Biochemist: Which surface of the target does this antibody Fv cover?

Structural biologist: A patch of helices and adjoining loops on NsrR, an HTH-type transcriptional repressor from Wohlfahrtiimonas. Nothing here is measured; every structure and every effect on binding is a model's prediction.

Biochemist: These are the sequences, numbered sequentially along each chain.

Target: MQLTQQTDYAFKTMIYVASYPDRLVNISEIANYYTISRSHLTKVIAKLNKQGYLTSIRGNQGGLKLGQNPLNINLGQLVRDFEDFPLIECFSSTNQCQVTPQCRIKRIMQDALKSFLQVLDGYCLADIISNPALIGLVRGE

Starting antibody: VH: QVQLQESGPGLVKPSQTLSLTCSFSGFGSLVEYRDFGWIRQPSGKGLEWLAYIDYSGSTSYNPSLKSRLTISKDTSKNQVSLKITSVTAADTAVYFCARQIGYLAAYWGQGTLVTVSS VL: DIQMTQSTSSLSASVGDRVTITCRASQRIYGFLAWYQQKPGKAVKLLIYYAGYKVSGVPSRFSGSGSGTDYTLTISSLQQEDFATYFCQQYYSPPFTFGQGTKLEIK

In silico complex, binder last:
Amino acid sequence: MQLTQQTDYAFKTMIYVASYPDRLVNISEIANYYTISRSHLTKVIAKLNKQGYLTSIRGNQGGLKLGQNPLNINLGQLVRDFEDFPLIECFSSTNQCQVTPQCRIKRIMQDALKSFLQVLDGYCLADIISNPALIGLVRGE
Amino acid sequence: QVQLQESGPGLVKPSQTLSLTCSFSGFGSLVEYRDFGWIRQPSGKGLEWLAYIDYSGSTSYNPSLKSRLTISKDTSKNQVSLKITSVTAADTAVYFCARQIGYLAAYWGQGTLVTVSS
Amino acid sequence: DIQMTQSTSSLSASVGDRVTITCRASQRIYGFLAWYQQKPGKAVKLLIYYAGYKVSGVPSRFSGSGSGTDYTLTISSLQQEDFATYFCQQYYSPPFTFGQGTKLEIK
Repeated sequence: MQLTQQTDYAFKTMIYVASYPDRLVNISEIANYYTISRSHLTKVIAKLNKQGYLTSIRGNQGGLKLGQNPLNINLGQLVRDFEDFPLIECFSSTNQCQVTPQCRIKRIMQDALKSFLQVLDGYCLADIISNPALIGLVRGE
Repeated sequence: QVQLQESGPGLVKPSQTLSLTCSFSGFGSLVEYRDFGWIRQPSGKGLEWLAYIDYSGSTSYNPSLKSRLTISKDTSKNQVSLKITSVTAADTAVYFCARQIGYLAAYWGQGTLVTVSS
Repeated sequence: DIQMTQSTSSLSASVGDRVTITCRASQRIYGFLAWYQQKPGKAVKLLIYYAGYKVSGVPSRFSGSGSGTDYTLTISSLQQEDFATYFCQQYYSPPFTFGQGTKLEIK
């Protein structure tokens, strides 16, 4: 199972912005730090903004800040906002598998997915940024 | 939403072992996936960090008490425990458990008073 | 061990005053500093973490700042309910030490 590139960029963006609580962060510094194209990052940031995870401040002195306190940014919810989890055919709206009504594989995979998300639901962005080693790398300290 | 409740003996005699438990409840409440700590406060004094246990069961202790402290989890009871051996009057304090967010003591219990007296 | 020093143990002020409480670490803690409020008979309440993130529900008059070894908690317009003892704590490196506390008394 692999999370999408958009989810990966969402985590990276949120960690970077949260590392600078006292200033606004511009998109270019995030793109440069992670070596990510600005255009791909812009799409991720637009979605983070729409979901309320970030706030954009316009103008020459503008930039990004967190839209929510890191203690309230649930990792399970962030992943749900970015992922559909099409693990097997039975999960898709185009499912044509003839055995789906009697198939325990769909149920077993649903239970596995619930367990995965249940673990993530116990963590928030603050759990990540309360790591001095990580913050030292991001800030160059 | 997150609730922590300490439970302890109230009174302990010198040289005995003090045992404290912390019940954890609320949204996201499984102790096995969370970090916890214990802090104490002697009467009219400051706060003293005692111990930390992370989600993997890895522990860290205040060096000034480390040979006397044991922090553990009981996943079947959804509790965290602290034991302090060989107590003296200096161990008289209010004891707090806290749910940690990383190393941050984010949510505290109300505390339980333990008096060490003969 | 990182020593945390709150140089003022007790502070008296009037309602409406601006109050600043300082906390100094014996070495750099890179912003891994929390501020707590303790009122008699009540659970300790986290106010501010990572030097400046304010916990949801904490009044706007509270703010935190600082870097390196020097950190401050500011109450911009003191209210009667702000009578409490305030502790700083570093959570950069164990043991996670507290300052000795500053008791804020309202005149």

Does light-chain Y92M give NsrR a stronger partner than the starting design?

Structural biologist: No, a weaker one is predicted. Light-chain Y92, in CDR-L3, rests against target P132, and aromatic rings pair well with proline. With flexible methionine there, the model finds no reliable binding arrangement.

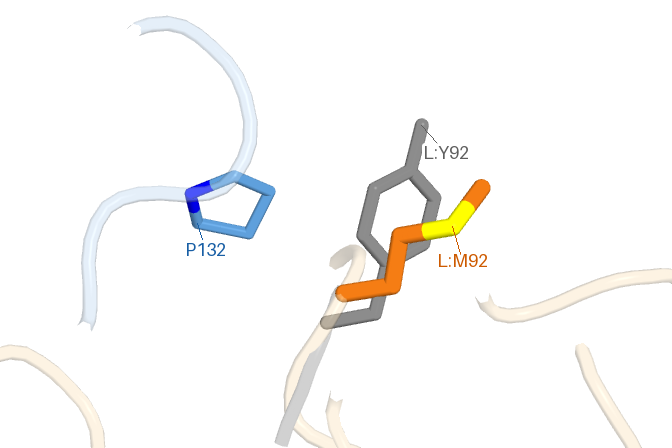
Light-chain Y92M beside target P132, with the old side chain gray, the new one orange and the target blue. Throughout, dashed lines are the polar contacts of just the one model drawn; the text follows the consensus of the predictions, so the two can differ.

Biochemist: What is the verdict on light-chain Y92F?

Structural biologist: Detrimental, by prediction. Phenylalanine keeps the ring that meets target P132, yet the complex becomes uncertain. The hydroxyl may matter, though the contacts don't show why.

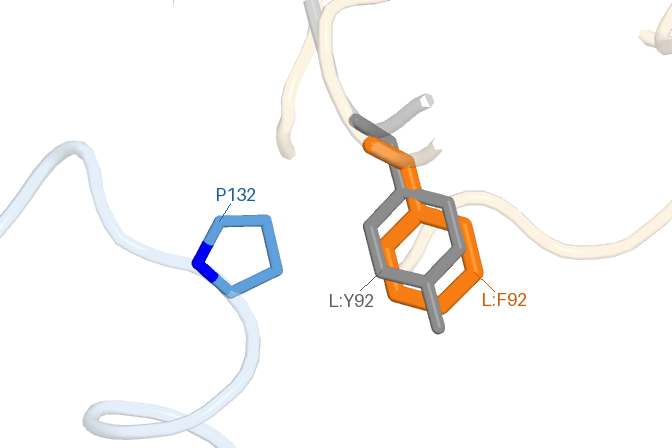
Light-chain Y92F beside target P132.

Biochemist: Does light-chain V55T compromise recognition?

Structural biologist: No, predicted recognition is essentially unaffected. Valine and threonine have similar branched shapes, and either lies against target L71 from this CDR-L2 position. The starting design remains the current lead.

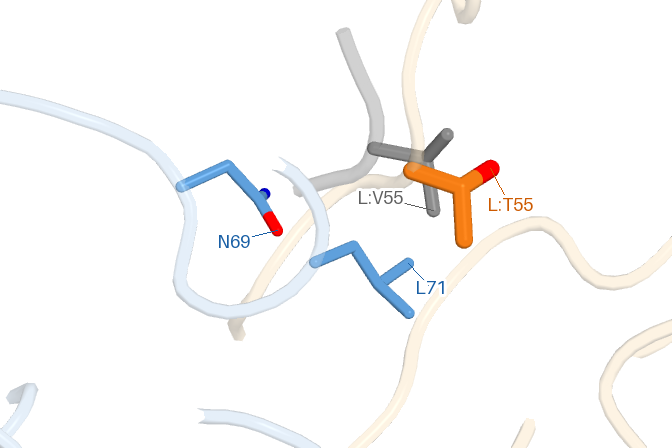
Light-chain V55T with target N69 and L71.

Biochemist: Does heavy-chain I101P with light-chain S56T make a stronger partner?

Structural biologist: Yes, a stronger one is predicted, and this variant becomes the current lead. In CDR-H3, proline keeps isoleucine's contacts with target L71, A126 and D127, loses C124, and may stiffen the loop. In CDR-L2, serine only grazes target N69 and N72, whereas threonine hydrogen-bonds to N72. Either replacement could be responsible.

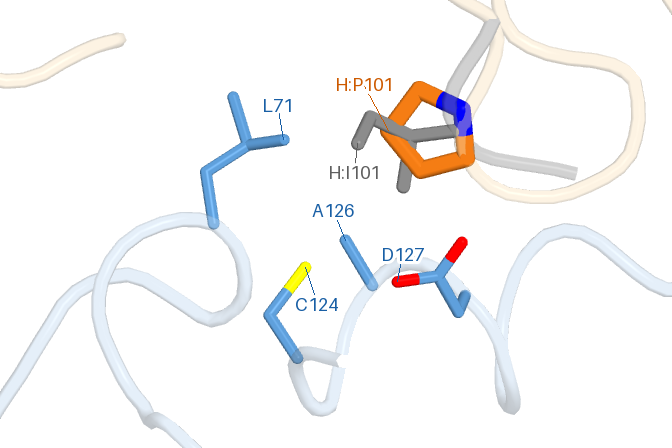
Heavy-chain I101P with target L71, C124, A126 and D127.

Biochemist: And the verdict on light-chain Y49R with V55T?

Structural biologist: Strongly detrimental in the model, which cannot place the antibody with confidence. Light-chain Y49, a framework residue, lies across target N69, P70 and L71, hydrogen-bonding to N69 and the L71 backbone. Light-chain V55 now only skims that patch. Since V55T alone is neutral in the starting design, I suspect the exchange of a fitted ring for a flexible, charged arginine.

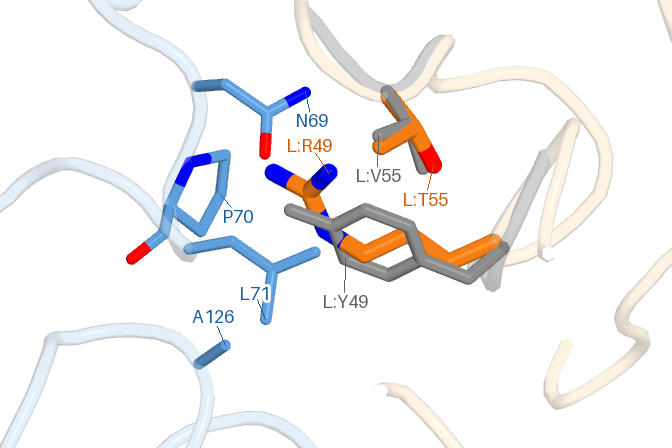
Light-chain Y49R and V55T, laid onto the earlier design's pose, with target N69, P70, L71 and A126.

Biochemist: Does heavy-chain R34H compromise recognition?

Structural biologist: No, predicted recognition improves, and the replacement joins the current lead. Arginine at this CDR-H1 position touches target G122 and hydrogen-bonds to its backbone. Histidine lacks that bond here but sits against both G122 and Y123. A compact ring plausibly suits the surface left open by a glycine.

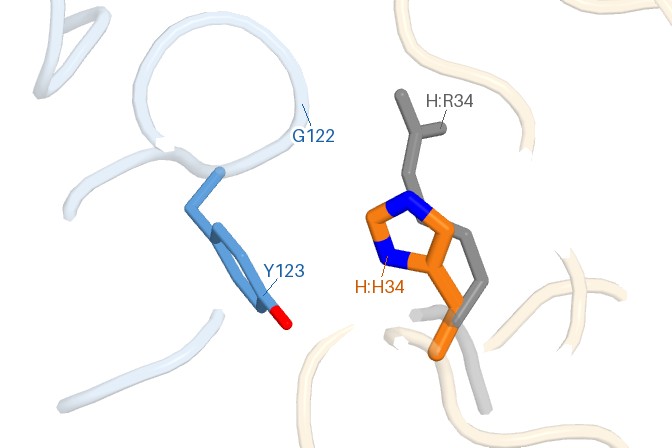
Heavy-chain R34H with target G122 and Y123.

Biochemist: Would heavy-chain H34Q give the target a stronger partner?

Structural biologist: No, the model expects a weaker one. Glutamine hydrogen-bonds to the target G122 backbone but gives up the packing against G122 and Y123. Heavy-chain F27 also loses target D121, although light-chain Y53 gains I129. Close fit seems to count for more here than that bond alone.

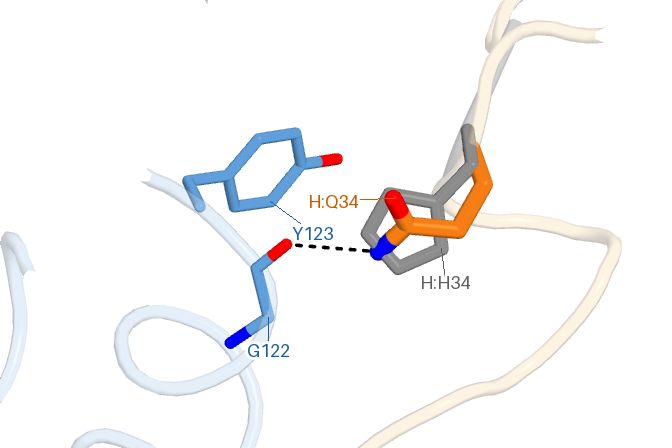
Heavy-chain H34Q with target G122 and Y123.

Biochemist: Your verdict on heavy-chain L104D with light-chain Y92F?

Structural biologist: Predicted to be very detrimental, with no dependable complex. Heavy-chain L104, in CDR-H3, only brushes target S130, while light-chain Y92 meets P132. Y92F is already unfavorable alone; a charge replacing leucine may add to the damage, but its share is unknown.

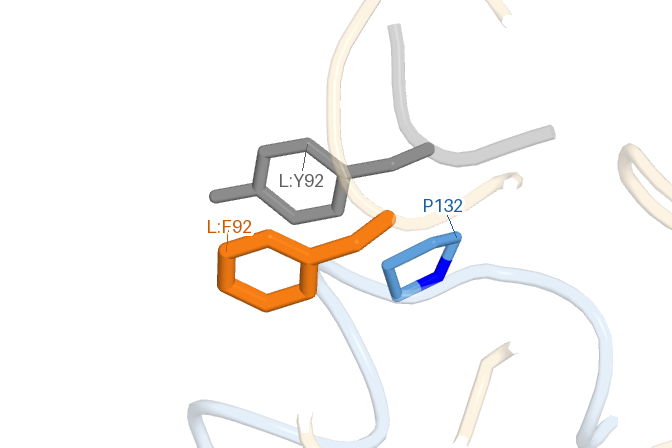
Light-chain Y92F next to target P132.

Biochemist: Does heavy-chain H34G with light-chain Y50D compromise recognition?

Structural biologist: Yes, severely in the prediction, and no convincing arrangement emerges. Glycine removes the ring lying on target G122 and Y123. Aspartate replaces a CDR-L2 tyrosine that covers target S19 and P21 and hydrogen-bonds to the S19 backbone. Two rings go at once, so I can't divide the blame.

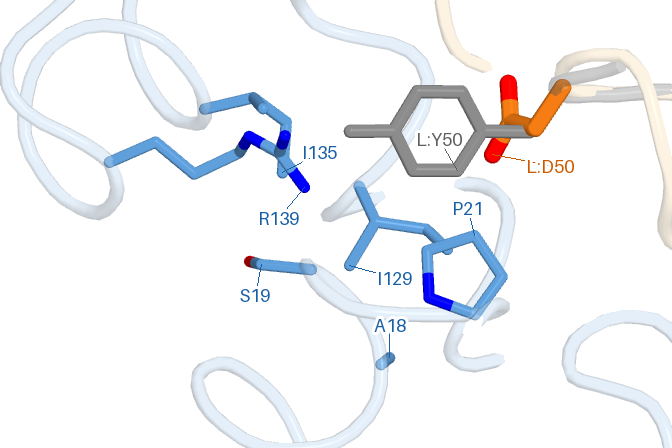
Light-chain Y50D, laid onto the earlier design's pose, with target A18, S19, P21, I129, I135 and R139.

Biochemist: Is the variant with heavy-chain Q100G and light-chain T56S a stronger partner?

Structural biologist: No, it is computed to be far weaker. Serine keeps threonine's hydrogen bond to target N72, while glycine loses glutamine's marginal contact with D127. Nearby, heavy-chain R99 loses its salt bridge to target D127, and heavy-chain D35 now sits close to that like charge. Target S130 loses its backbone bond with heavy-chain Y103 and its contact with light-chain Y91. This suggests that glycine unsettles CDR-H3, though no variant isolates it.

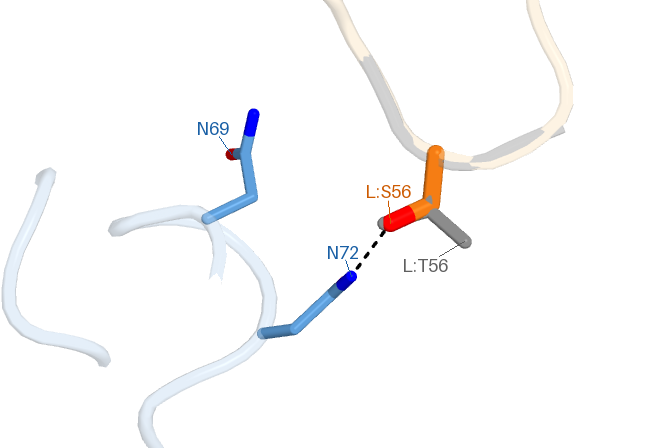
Light-chain T56S with target N69 and N72.

Biochemist: What is the verdict on light-chain Y50D with V55L?

Structural biologist: Highly detrimental, according to the model, which settles on no binding mode. Light-chain V55 hardly reaches target N69 and L71, whereas Y50 lies against target S19 and P21. Both variants containing Y50D fare badly, suggesting that a short, charged side chain can't stand in for that ring, but each carries a second replacement.

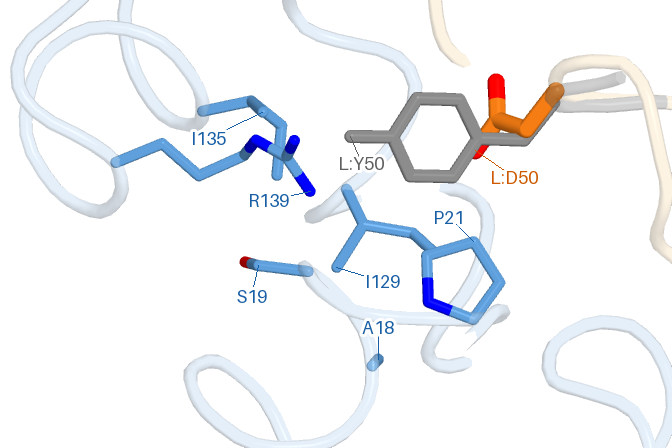
Light-chain Y50D, superimposed on the earlier design's pose, with target A18, S19, P21, I129, I135 and R139.

Biochemist: Does heavy-chain Y103R compromise recognition?

Structural biologist: No, modelled recognition is about the same, so the current lead stays. Arginine at this CDR-H3 position still leans on target P132, presumably through its aliphatic stretch, but the backbone bond to S130 goes. Heavy-chain F27, H34 and R99 lose contacts with target D121, Y123 and D127, respectively. Perhaps in compensation, heavy-chain P101 reaches target C124, and the heavy-chain G102 backbone bonds to target D127.

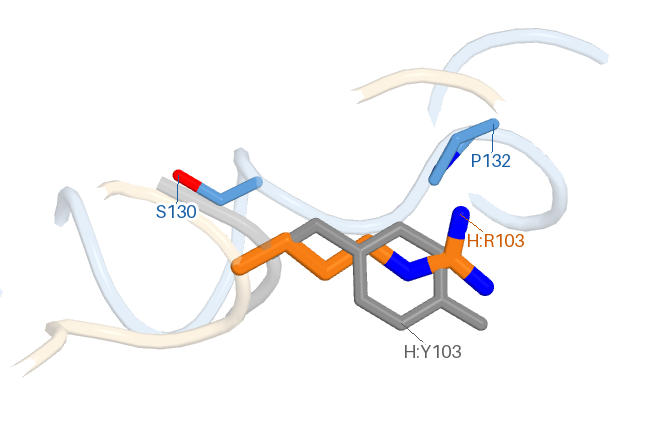
Heavy-chain Y103R with target S130 and P132.

Biochemist: Does heavy-chain G102Y with light-chain Y91L yield a stronger partner?

Structural biologist: No, a much weaker one is expected, with no trustworthy placement. Heavy-chain G102 in CDR-H3 lightly touches target D127 and S130, and light-chain Y91 in CDR-L3 presses on that same serine. Tyrosine may crowd the glycine site, or leucine may fit worse than the ring it replaces.

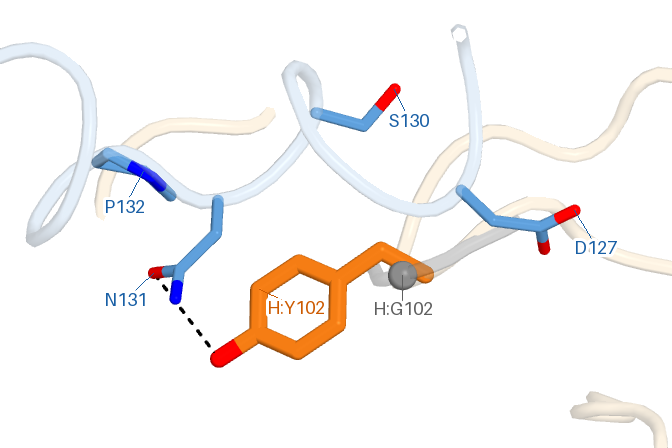
Heavy-chain G102Y with target D127, S130, N131 and P132.

Biochemist: The verdict on heavy-chain Y107E with light-chain Y30N?

Structural biologist: Strongly detrimental, as predicted by the model. At the end of CDR-H3, glutamate loses tyrosine's faint contact with target L71. In CDR-L1, asparagine scarcely reaches target E141, which tyrosine lies against. Heavy-chain F27 and H34 also lose target D121 and Y123. These changes don't fully explain so large a drop; heavy-chain Y107 may support its own loop.

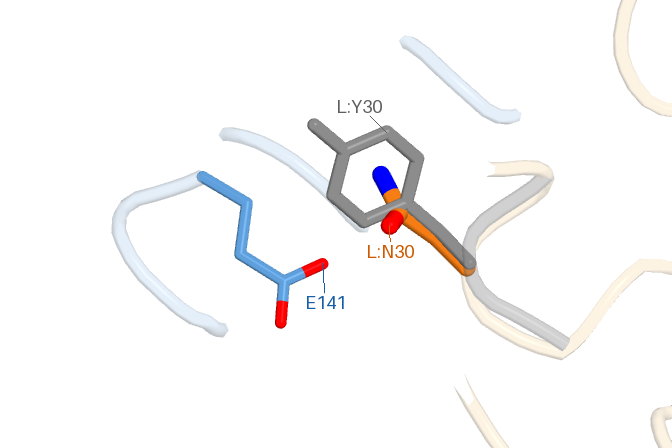
Light-chain Y30N beside target E141.

Biochemist: Does heavy-chain G28P with light-chain G52L compromise recognition?

Structural biologist: No, computed recognition improves, and both enter the current lead. Light-chain G52 in CDR-L2 makes no lasting contact, whereas leucine reaches target P21 and D22. In CDR-H1, proline loses glycine's glancing contact with target G122, but neighboring heavy-chain F27 gains target Q118. Added nonpolar packing and a stiffer loop are both plausible causes.

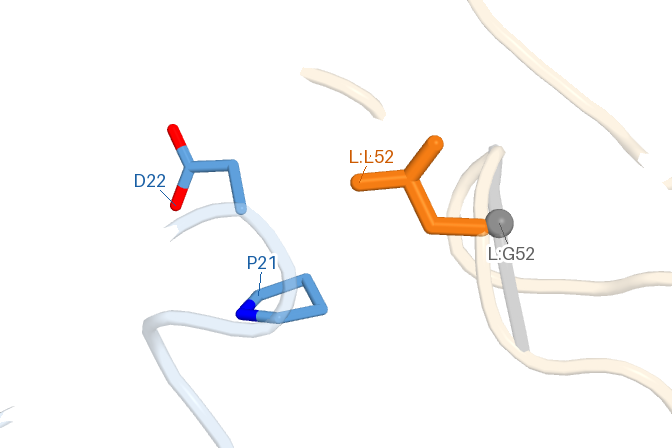
Light-chain G52L with target P21 and D22.

Biochemist: Does light-chain Y30V give NsrR a stronger partner?

Structural biologist: No, an equivalent one is predicted, and it isn't kept. Valine still lies against target E141, though heavy-chain F27 loses target Q118. A smaller nonpolar side chain apparently suffices here.

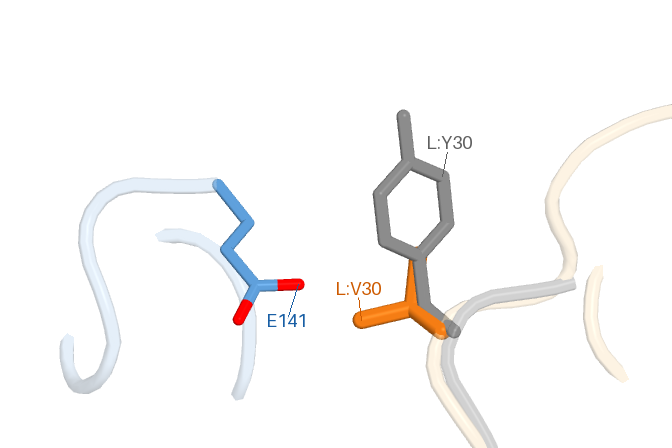
Light-chain Y30V beside target E141.

Biochemist: Which variant is best overall?

Structural biologist: The one carrying heavy-chain G28P, R34H and I101P with light-chain G52L and S56T. It is predicted to bind far better than the start, with a confidently modelled interface.

Its sequence: VH: QVQLQESGPGLVKPSQTLSLTCSFSGFPSLVEYHDFGWIRQPSGKGLEWLAYIDYSGSTSYNPSLKSRLTISKDTSKNQVSLKITSVTAADTAVYFCARQPGYLAAYWGQGTLVTVSS VL: DIQMTQSTSSLSASVGDRVTITCRASQRIYGFLAWYQQKPGKAVKLLIYYALYKVTGVPSRFSGSGSGTDYTLTISSLQQEDFATYFCQQYYSPPFTFGQGTKLEIK

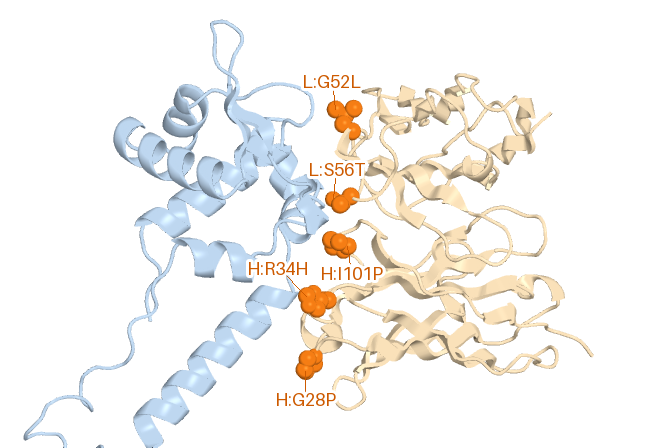
The whole final complex, with the target pale blue, the antibody pale orange and side chains that differ from the start as orange spheres.

Biochemist: So what does this target want from a binder?

Structural biologist: The predictions favor aromatic rings around its prolines: light-chain Y49, Y50 and Y53 around target P70 and P21, and light-chain F32 and Y92 at target P132, with light-chain Y91 on nearby target S130. They favor histidine at heavy-chain 34, which covers target G122 and Y123 and, in the final design, also bonds to the G122 backbone, as heavy-chain R99 does.

They also favor two pairs: heavy-chain P101 against target L71, A126 and D127 with light-chain T56 bonding to target N72, and heavy-chain P28 with a nonpolar light-chain L52 over target P21 and D22. They tolerate light-chain V55T and Y30V and heavy-chain Y103R.

They disfavor methionine or phenylalanine at light-chain 92 and glutamine at heavy-chain 34. From paired replacements only, they also argue against charges at light-chain 49 and 50, acidic residues at heavy-chain 104 and 107, and adding or removing glycine in CDR-H3.